The starting design was a nanobody that sat against bacterial dihydrofolate reductase mainly through CDR3 and CDR2, with support from CDR1 and the framework. All structures and binding effects described here were computed, not measured.

Target sequence: MAICMIAAVGKNLELGKGNDLIWHFKDDMAFFKETTMGSSVIMGRKTFESLPKALPRRKNIVITTRKDYEAEGATVVNSIENALKEVDSDNAFIIGGGDIYKQFLPMADKLYLTEIEADCDDAQVFFPAFNKDEYDKELLASYYDKGVHFSHICYTKNNN

Starting design: EVQLVESGGGVVQPGRSLRLSCAASGFTLSNDFMHWVRQAPGKGLEWIGNISPNGRKAYNPSLKSLVTISRDDSTNTLYLQMNSLRAEDTAIYYCAREDGDLGNDLSDDFDFPSWGKGTLVTVSS

The two are predicted to dock like this:
């Protein structure tokens, strides 16, 4: 089982402003869907509740410490360890939010980042800083859309 | 200044329905996760449910069939509709604000930055 993280980030690792994505690109939404389709996806409660519905054709795993919580279309667990036990695919995709990314980063095998060549001064949520020397970088695709350049990058943890 | 003011509490007979209101000021209600929480006499806090910024709702499974959360963005007001009230539903009912920031997905259930003062509902025959 490989632990993968997937996120769209700005120049300063900006993830979002409140409950909204800062940047919304059709090719990035397609990339997210194609990359995660058929896999287990792991997220926090607020991230799940920010989706319009549970992500189809993916096992949705929601982490919360709230014991009286039920999530339609998802498996609810109370820890990272229990989330990993519920994975039913070769790859598990961590999809947010910020504190979930931070906790999974030390065990991540791959980071699928959409690197957006823009910044946002108002951003309140950031992807955790990581040492790029610990990863092999692969450019998957580059785009120009709505006056902004962005790239799909895969960082694969190298042997240490 | 953020303020949350609950209203609509009172004495009701078992089997009746009641709608509580929470008037919000100092912030836009639809930017945050808004919760209803209750505390029965001598008991701990019990989460009832919440509404997310995009309108998605989540409920305590034990209460799901009895309650409905809604909001009116034009009046910045949160509502709790309660049906088929029972004596065990006697409690102080609070609305609470949880910020919409997704950086804090693992926070404690009741560690909310803003709470109302509560409104008492007494279900008595």
């Amino acid at each position: 089982m490989a632990i993968c993280m997937i996120a769209a980030v700005g120049k300063n690792l900006e993830l979002g402003k409140g409950n909204d994505l800062i940047w919304h690109f059709k090719d990035d939404m397609a990339f997210f869907k194609e990359t995660t389709m058929g896999s287990s996806v792991i997220m926090g409660r607020k991230t799940f509740e920010s989706l319009p519905k549970a992500l189809p054709r993916r096992k949705n795993i929601v982490i919360t410490t709230r014991k009286d919580y039920e999530a339609e279309g998802a498996t609810v667990v109370n820890s990272i360890e229990n989330a990993l036990k519920e994975v039913d695919s070769d790859n598990a995709f961590i999809i947010g939010g910020g504190d979930i990314y931070k906790q999974f980063l030390p065990m991540a095998d791959k980071l699928y980042l959409t690197e957006i060549e823009a910044d946002c001064d108002d951003a309140q949520v950031f992807f955790p800083a990581f040492n790029k020397d610990e990863y092999d970088k692969e450019l998957l695709a580059s785009y120009y859309d709505k006056g902004v350049h962005f790239s799909h990058i895969c960082y694969t943890k190298n042997n240490n | 200044e953020v303020q949350l003011v609950e209203s609509g509490g009172g004495v009701v007979q078992p089997g009746r329905s009641l709608r509580l209101s929470c008037a919000a000021s100092g912030f836009t209600l639809s930017n945050d996760f808004m919760h209803w929480v209750r505390q029965a006499p001598g008991k701990g806090l019990e989460w009832i449910g919440n509404i997310s910024p995009n309108g998605r709702k989540a409920y305590n499974p034990s209460l799901k069939s009895l309650v409905t959360i809604s909001r009116d963005d034009s009046t910045n007001t949160l509502y709790l509709q309660m049906n088929s009230l029972r004596a065990e539903d006697t409690a102080i009912y609070y609305c609470a604000r949880e910020d919409g920031d997704l950086g804090n997905d693992l926070s404690d259930d009741f560690d909310f930055p803003s709470w109302g003062k509560g409104t008492l509902v007494t279900v008595s025959s």

Numbering is sequential along each chain and follows no antibody scheme. CDR3 lay across two target helices, one carrying R45, K46 and T47, the other G98, D99 and I100. CDR2 met the target's N19 and its stretch from F48 to K53, while the framework rested on the target loop from R66 to E70.

The first candidate, G103L, was predicted to weaken binding. This CDR3 glycine had made a backbone hydrogen bond with target D99. The variant could not be placed confidently, but a leucine may have needed more room than the loop offered.

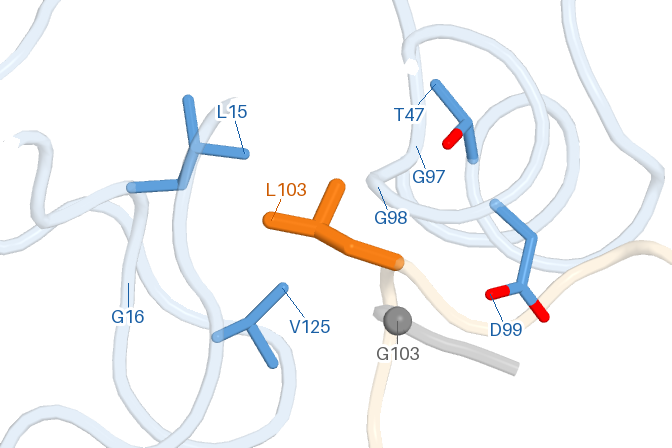
G103L near target G97, G98 and D99, with the old side chain gray, the new one orange and target residues blue. The close-ups each come from a single predicted structure, whose polar contacts are dashed; the text goes by what most predictions agree on, which may be fewer bonds.

R56D+D105S came out behind in the prediction, with no reliable pose. In CDR2, R56 had hydrogen-bonded to the target backbone at F48 and L51, as CDR3's D105 had at K46, T47 and G97. Either shortening could have broken those bonds, and target E49 may have repelled the new aspartate.

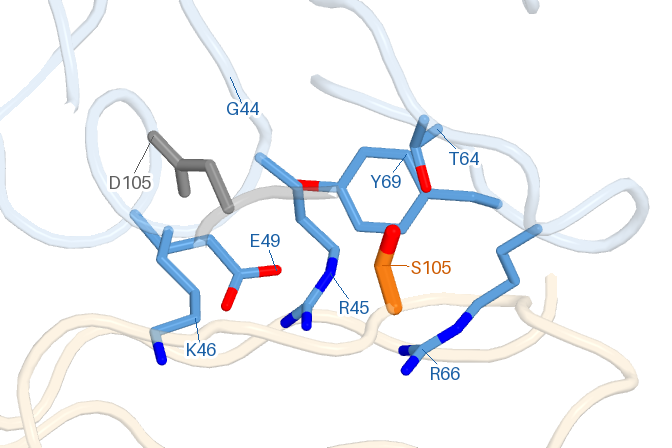
D105S, laid onto the earlier pose, near target G44, R45 and K46.

N54D+G103R underperformed in silico. Binder N54 had bonded to the backbone of target S50, and binder G103 to that of target D99. The new placement was uncertain, leaving both an acid near target E49 and bulk in CDR3 as possible causes.

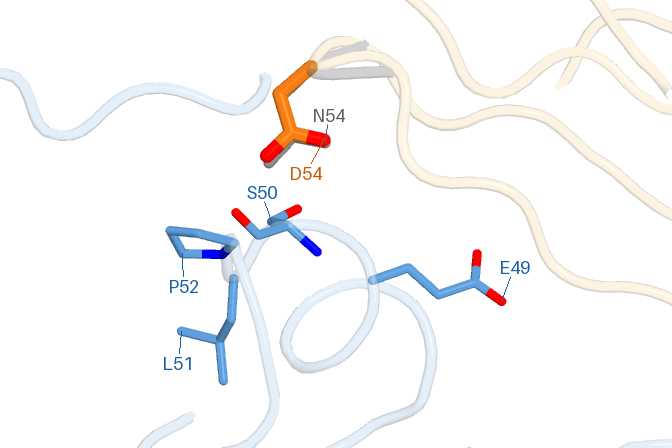
N54D, laid onto the earlier pose, beside target E49 and S50.

D99E+D101N was predicted to strengthen binding greatly and became the incumbent. Both CDR3 positions kept their backbone hydrogen bonds to target K46. Binder E99 gave up the aspartate's salt bridge to that lysine, while N101 gained packing against target G18 and V125. A neutral amide may have settled there more easily than a charge, though the effects of the edits were not separated.

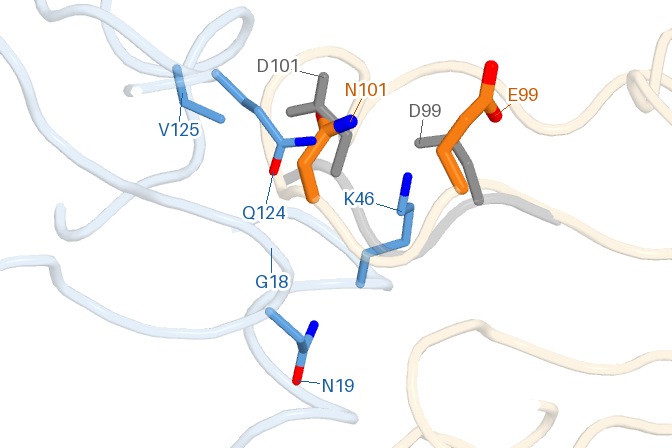
D99E+D101N with target G18, K46 and V125.

With R56L+N101L, predicted binding was sharply reduced, and no dependable pose emerged. Leucine could not have reproduced the arginine's hydrogen bonds to the target backbone at F48 and L51. It may also have fitted poorly where binder N101 had met target G18 and V125.

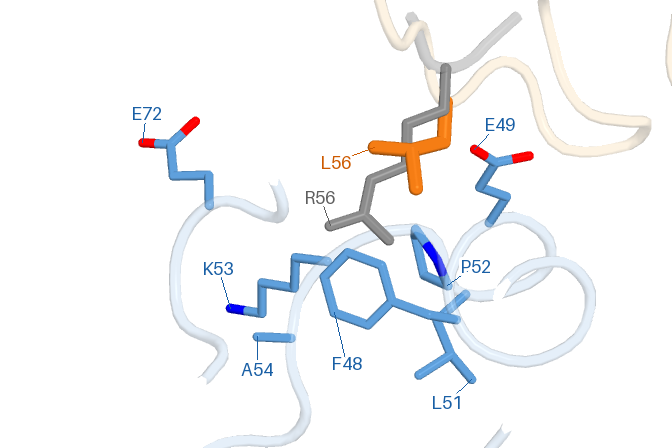
R56L near target F48, E49, L51 and K53.

P53L+L102H fell far behind in the prediction. Binder P53 had rested on target N19, and binder L102 on target K46 and T47. Without a trustworthy pose, a loosened CDR2 turn and a polar ring in a snug site were both plausible explanations.

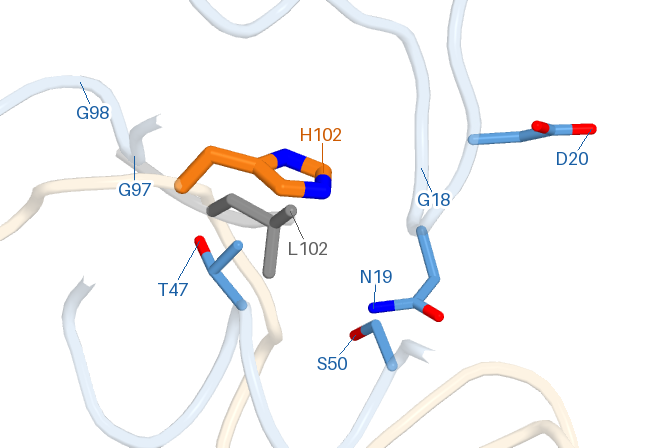
L102H, laid onto the earlier pose, near target N19, T47 and G98.

P53R alone was predicted to impair binding severely. The arginine's contacts could not be assigned, but the result suggested that proline's compact ring, or its restraint on the CDR2 backbone, suited the spot beside target N19.

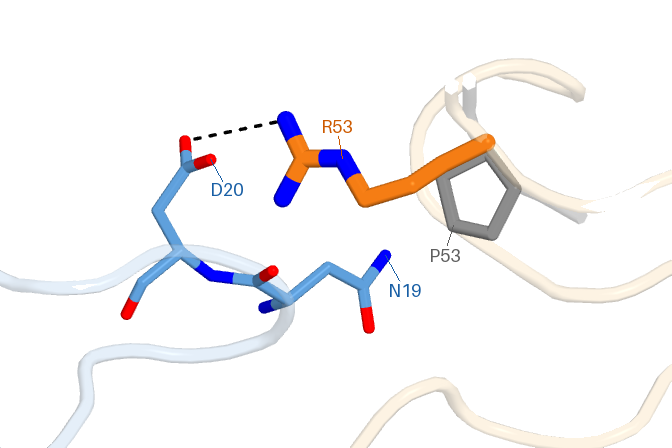
P53R beside target N19 and D20.

L102G+N104G underperformed badly in silico and yielded no credible complex. The edits removed CDR3 side chains that had packed against target K46 and T47 (the leucine) and hydrogen-bonded to K46 (the asparagine). The glycines probably made the loop floppier too.

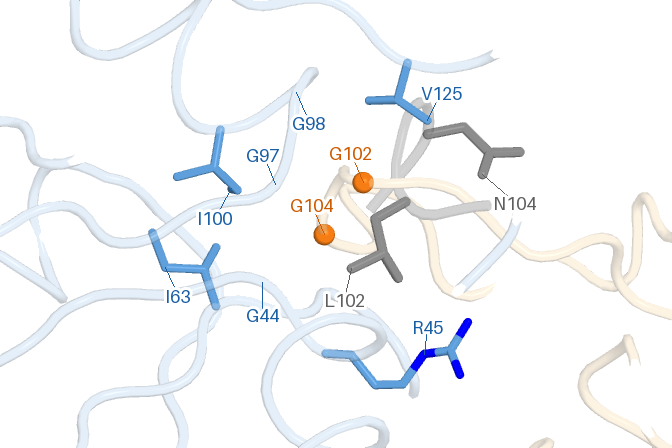
L102G+N104G with target G44, R45, G97 and G98.

Predicted binding was much reduced by G100N+L106I. Binder N100 packed against target G18 and N19 but lacked glycine's backbone bond to N19. Binder I106 kept target I63 and I100 and added T64, yet lost D99 and Q103. Binder N101 also left target G18 and V125, suggesting that CDR3 had shifted.

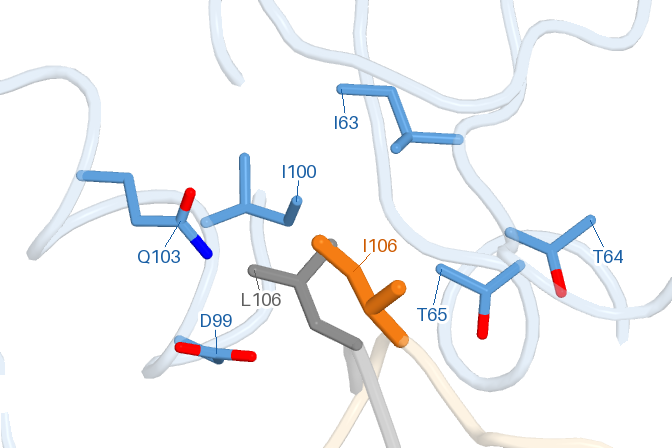
L106I among target I63, T64, D99, I100 and Q103.

N104E was predicted to weaken binding markedly. The binder's asparagine had hydrogen-bonded to target K46. Glutamate might seem a natural partner for lysine, but target D99 also lay nearby and may have repelled it, although the pose was too uncertain to tell.

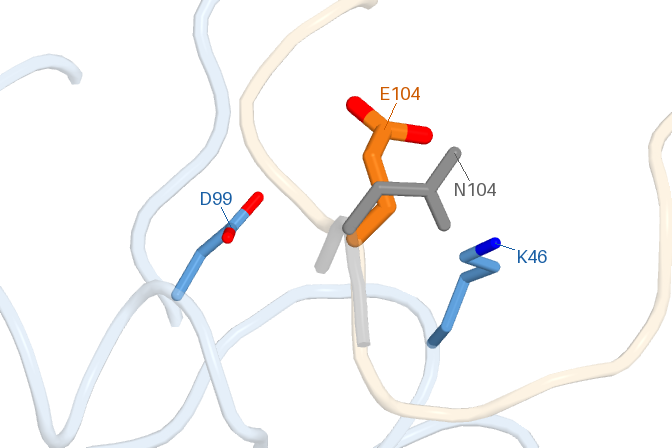
N104E with target K46 and D99.

H35R+F112Y came out well behind in the prediction, with no settled placement. H35 in CDR1 had only grazed target R45 and R66, and F112 in CDR3 had just brushed R66. Another arginine near that basic pair, or crowding within the nanobody, could have been responsible.

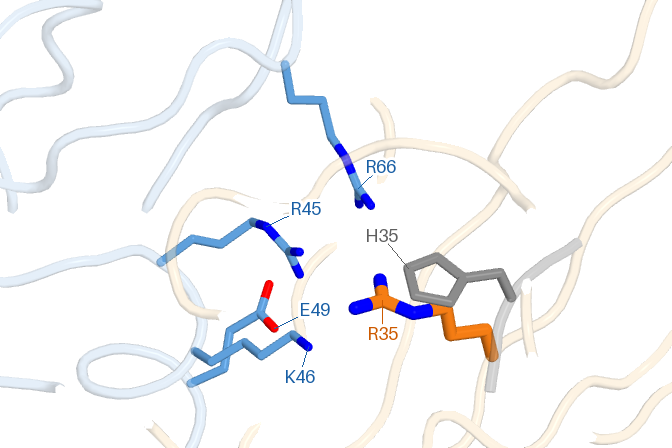
H35R near target R45, K46, E49 and R66.

E99D+N101F was predicted to impair binding heavily. It restored the binder's original aspartate and put an aromatic ring where asparagine had met target G18 and V125. The ring may have been too large, but no convincing pose was available to show this.

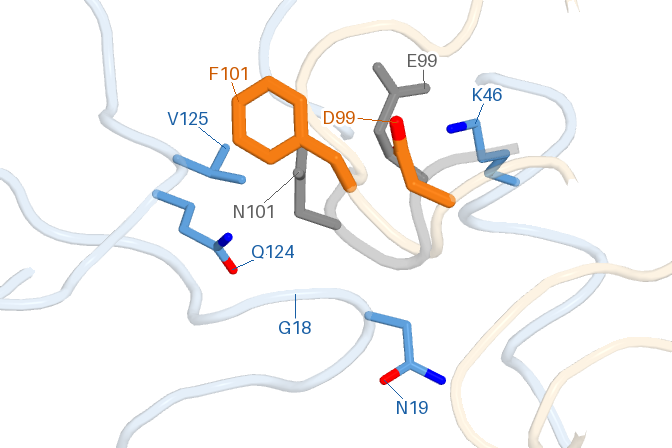
E99D+N101F with target G18, K46, Q124 and V125.

D109E outperformed the incumbent in silico and was carried forward. Binder D109, salt-bridged to target R66 at the start, had no lasting contact by this stage. The longer glutamate packed against R66 and bonded to it through the backbone, while binder S107 gained a backbone bond to target T65. These gains apparently outweighed losses elsewhere, including binder G103's bond to target D99.

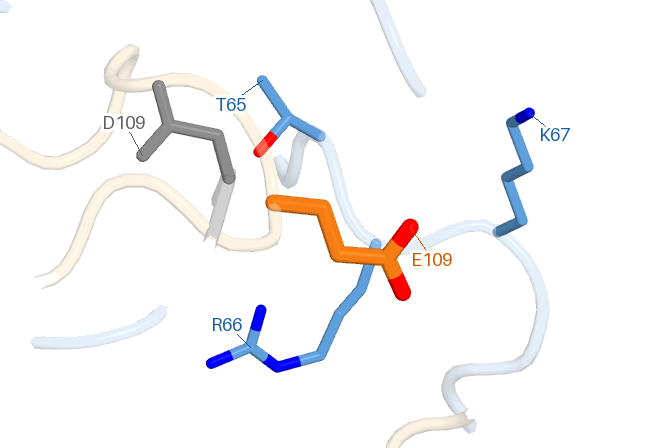
D109E beside target T65, R66 and K67.

For E99D+G100N, predicted binding was greatly reduced. The binder's salt bridge to target K46 returned, and N100 bonded to the backbone of target N19. However, binder N101 lost its packing on target V125, as did binder L102 on target T47, which may have mattered more.

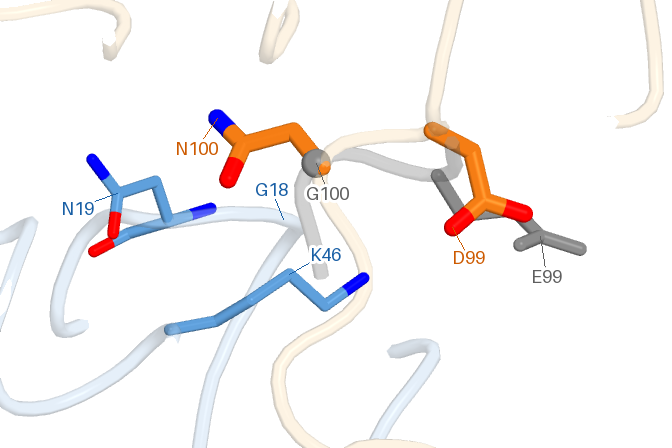
E99D+G100N with target G18, N19 and K46.

D105L underperformed by a wide margin in silico and could not be positioned reliably. The binder's aspartate had hydrogen-bonded to the backbone of target R45 and K46, at the start of a helix. Exposed amides at such sites suit a carboxylate, and leucine's inability to accept their hydrogen bonds probably explained the loss.

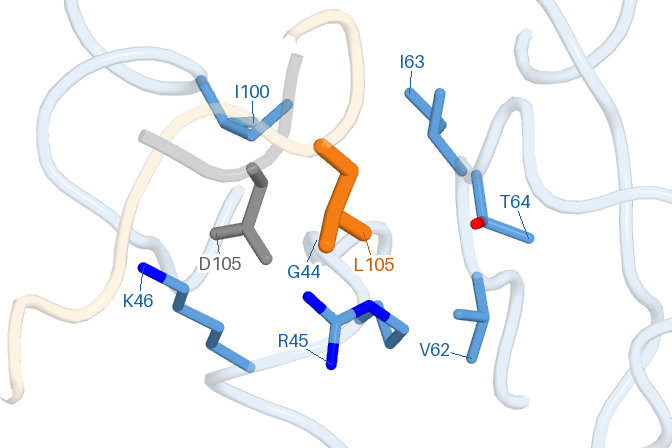
D105L near target G44, R45, K46 and I100.

S52A+E99P came out ahead in the prediction and became the incumbent. In CDR2, alanine still packed against target E49 without serine's hydrogen bond. In CDR3, proline kept the backbone bond to target K46. No new contact explained the gain, though proline may have stiffened the loop in a useful shape.

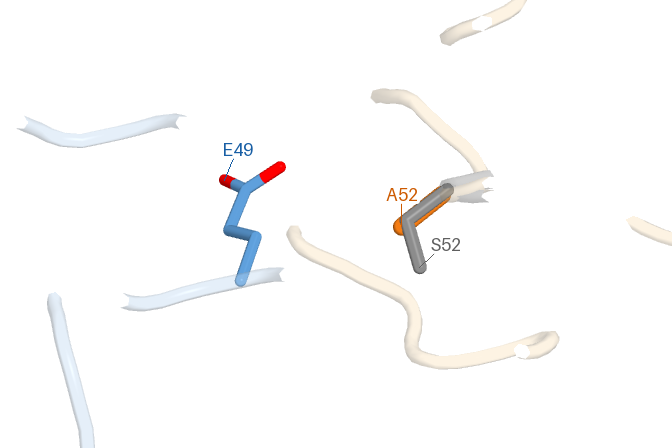
S52A beside target E49.

G100N+E109D was predicted to weaken binding substantially. Binder N100 touched target G18 but lost glycine's bond to N19, and the shorter D109 no longer held target R66. Packing also disappeared between binder N101 and target Q124 and V125, and between binder L102 and target T47, again suggesting a displaced loop.

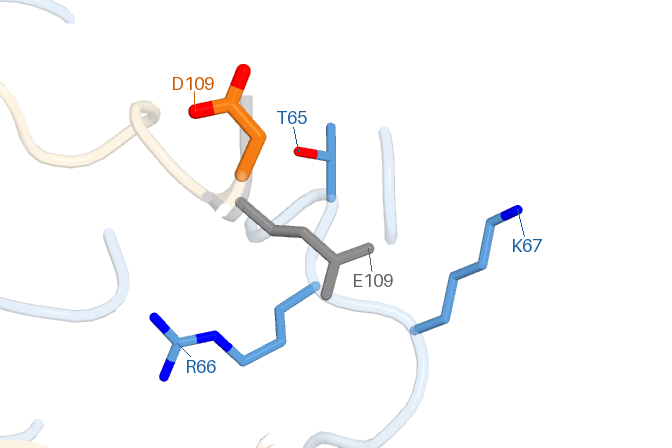
E109D with target T65, R66 and K67.

The best design overall carried S52A+D99P+D101N+D109E. It came out far ahead of the start in the prediction, with a confidently modelled interface.

Final design: EVQLVESGGGVVQPGRSLRLSCAASGFTLSNDFMHWVRQAPGKGLEWIGNIAPNGRKAYNPSLKSLVTISRDDSTNTLYLQMNSLRAEDTAIYYCAREPGNLGNDLSDEFDFPSWGKGTLVTVSS

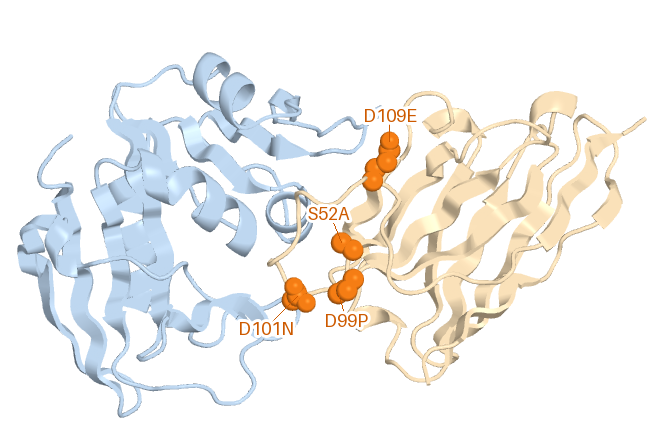
The whole final complex, with the target pale blue, the binder pale orange and side chains that differ from the start as orange spheres.

The predictions favored a CDR3 fitted closely around target K46, largely through backbone hydrogen bonds. On the binder, that meant a carboxylate at 105 for the target's R45 and K46 backbone, leucines at 102 and 106 for packing against the helices, and glutamate's reach at 109 for target R66. Proline at 99, a neutral amide at 101 and alanine at 52 belonged to the best combination, though none was tested alone, and a salt bridge from binder position 99 was dispensable. In CDR2, the favored designs kept P53 against target N19, and N54 and R56 as hydrogen-bonding partners for the target backbone from F48 to L51.

The predictions disfavored bulk at binder position 103, glutamate at 104, leucine at 105 and arginine at 53. They also argued for keeping binder G100: every candidate with asparagine there, always alongside another edit, lost the packing on target V125 and fell far behind.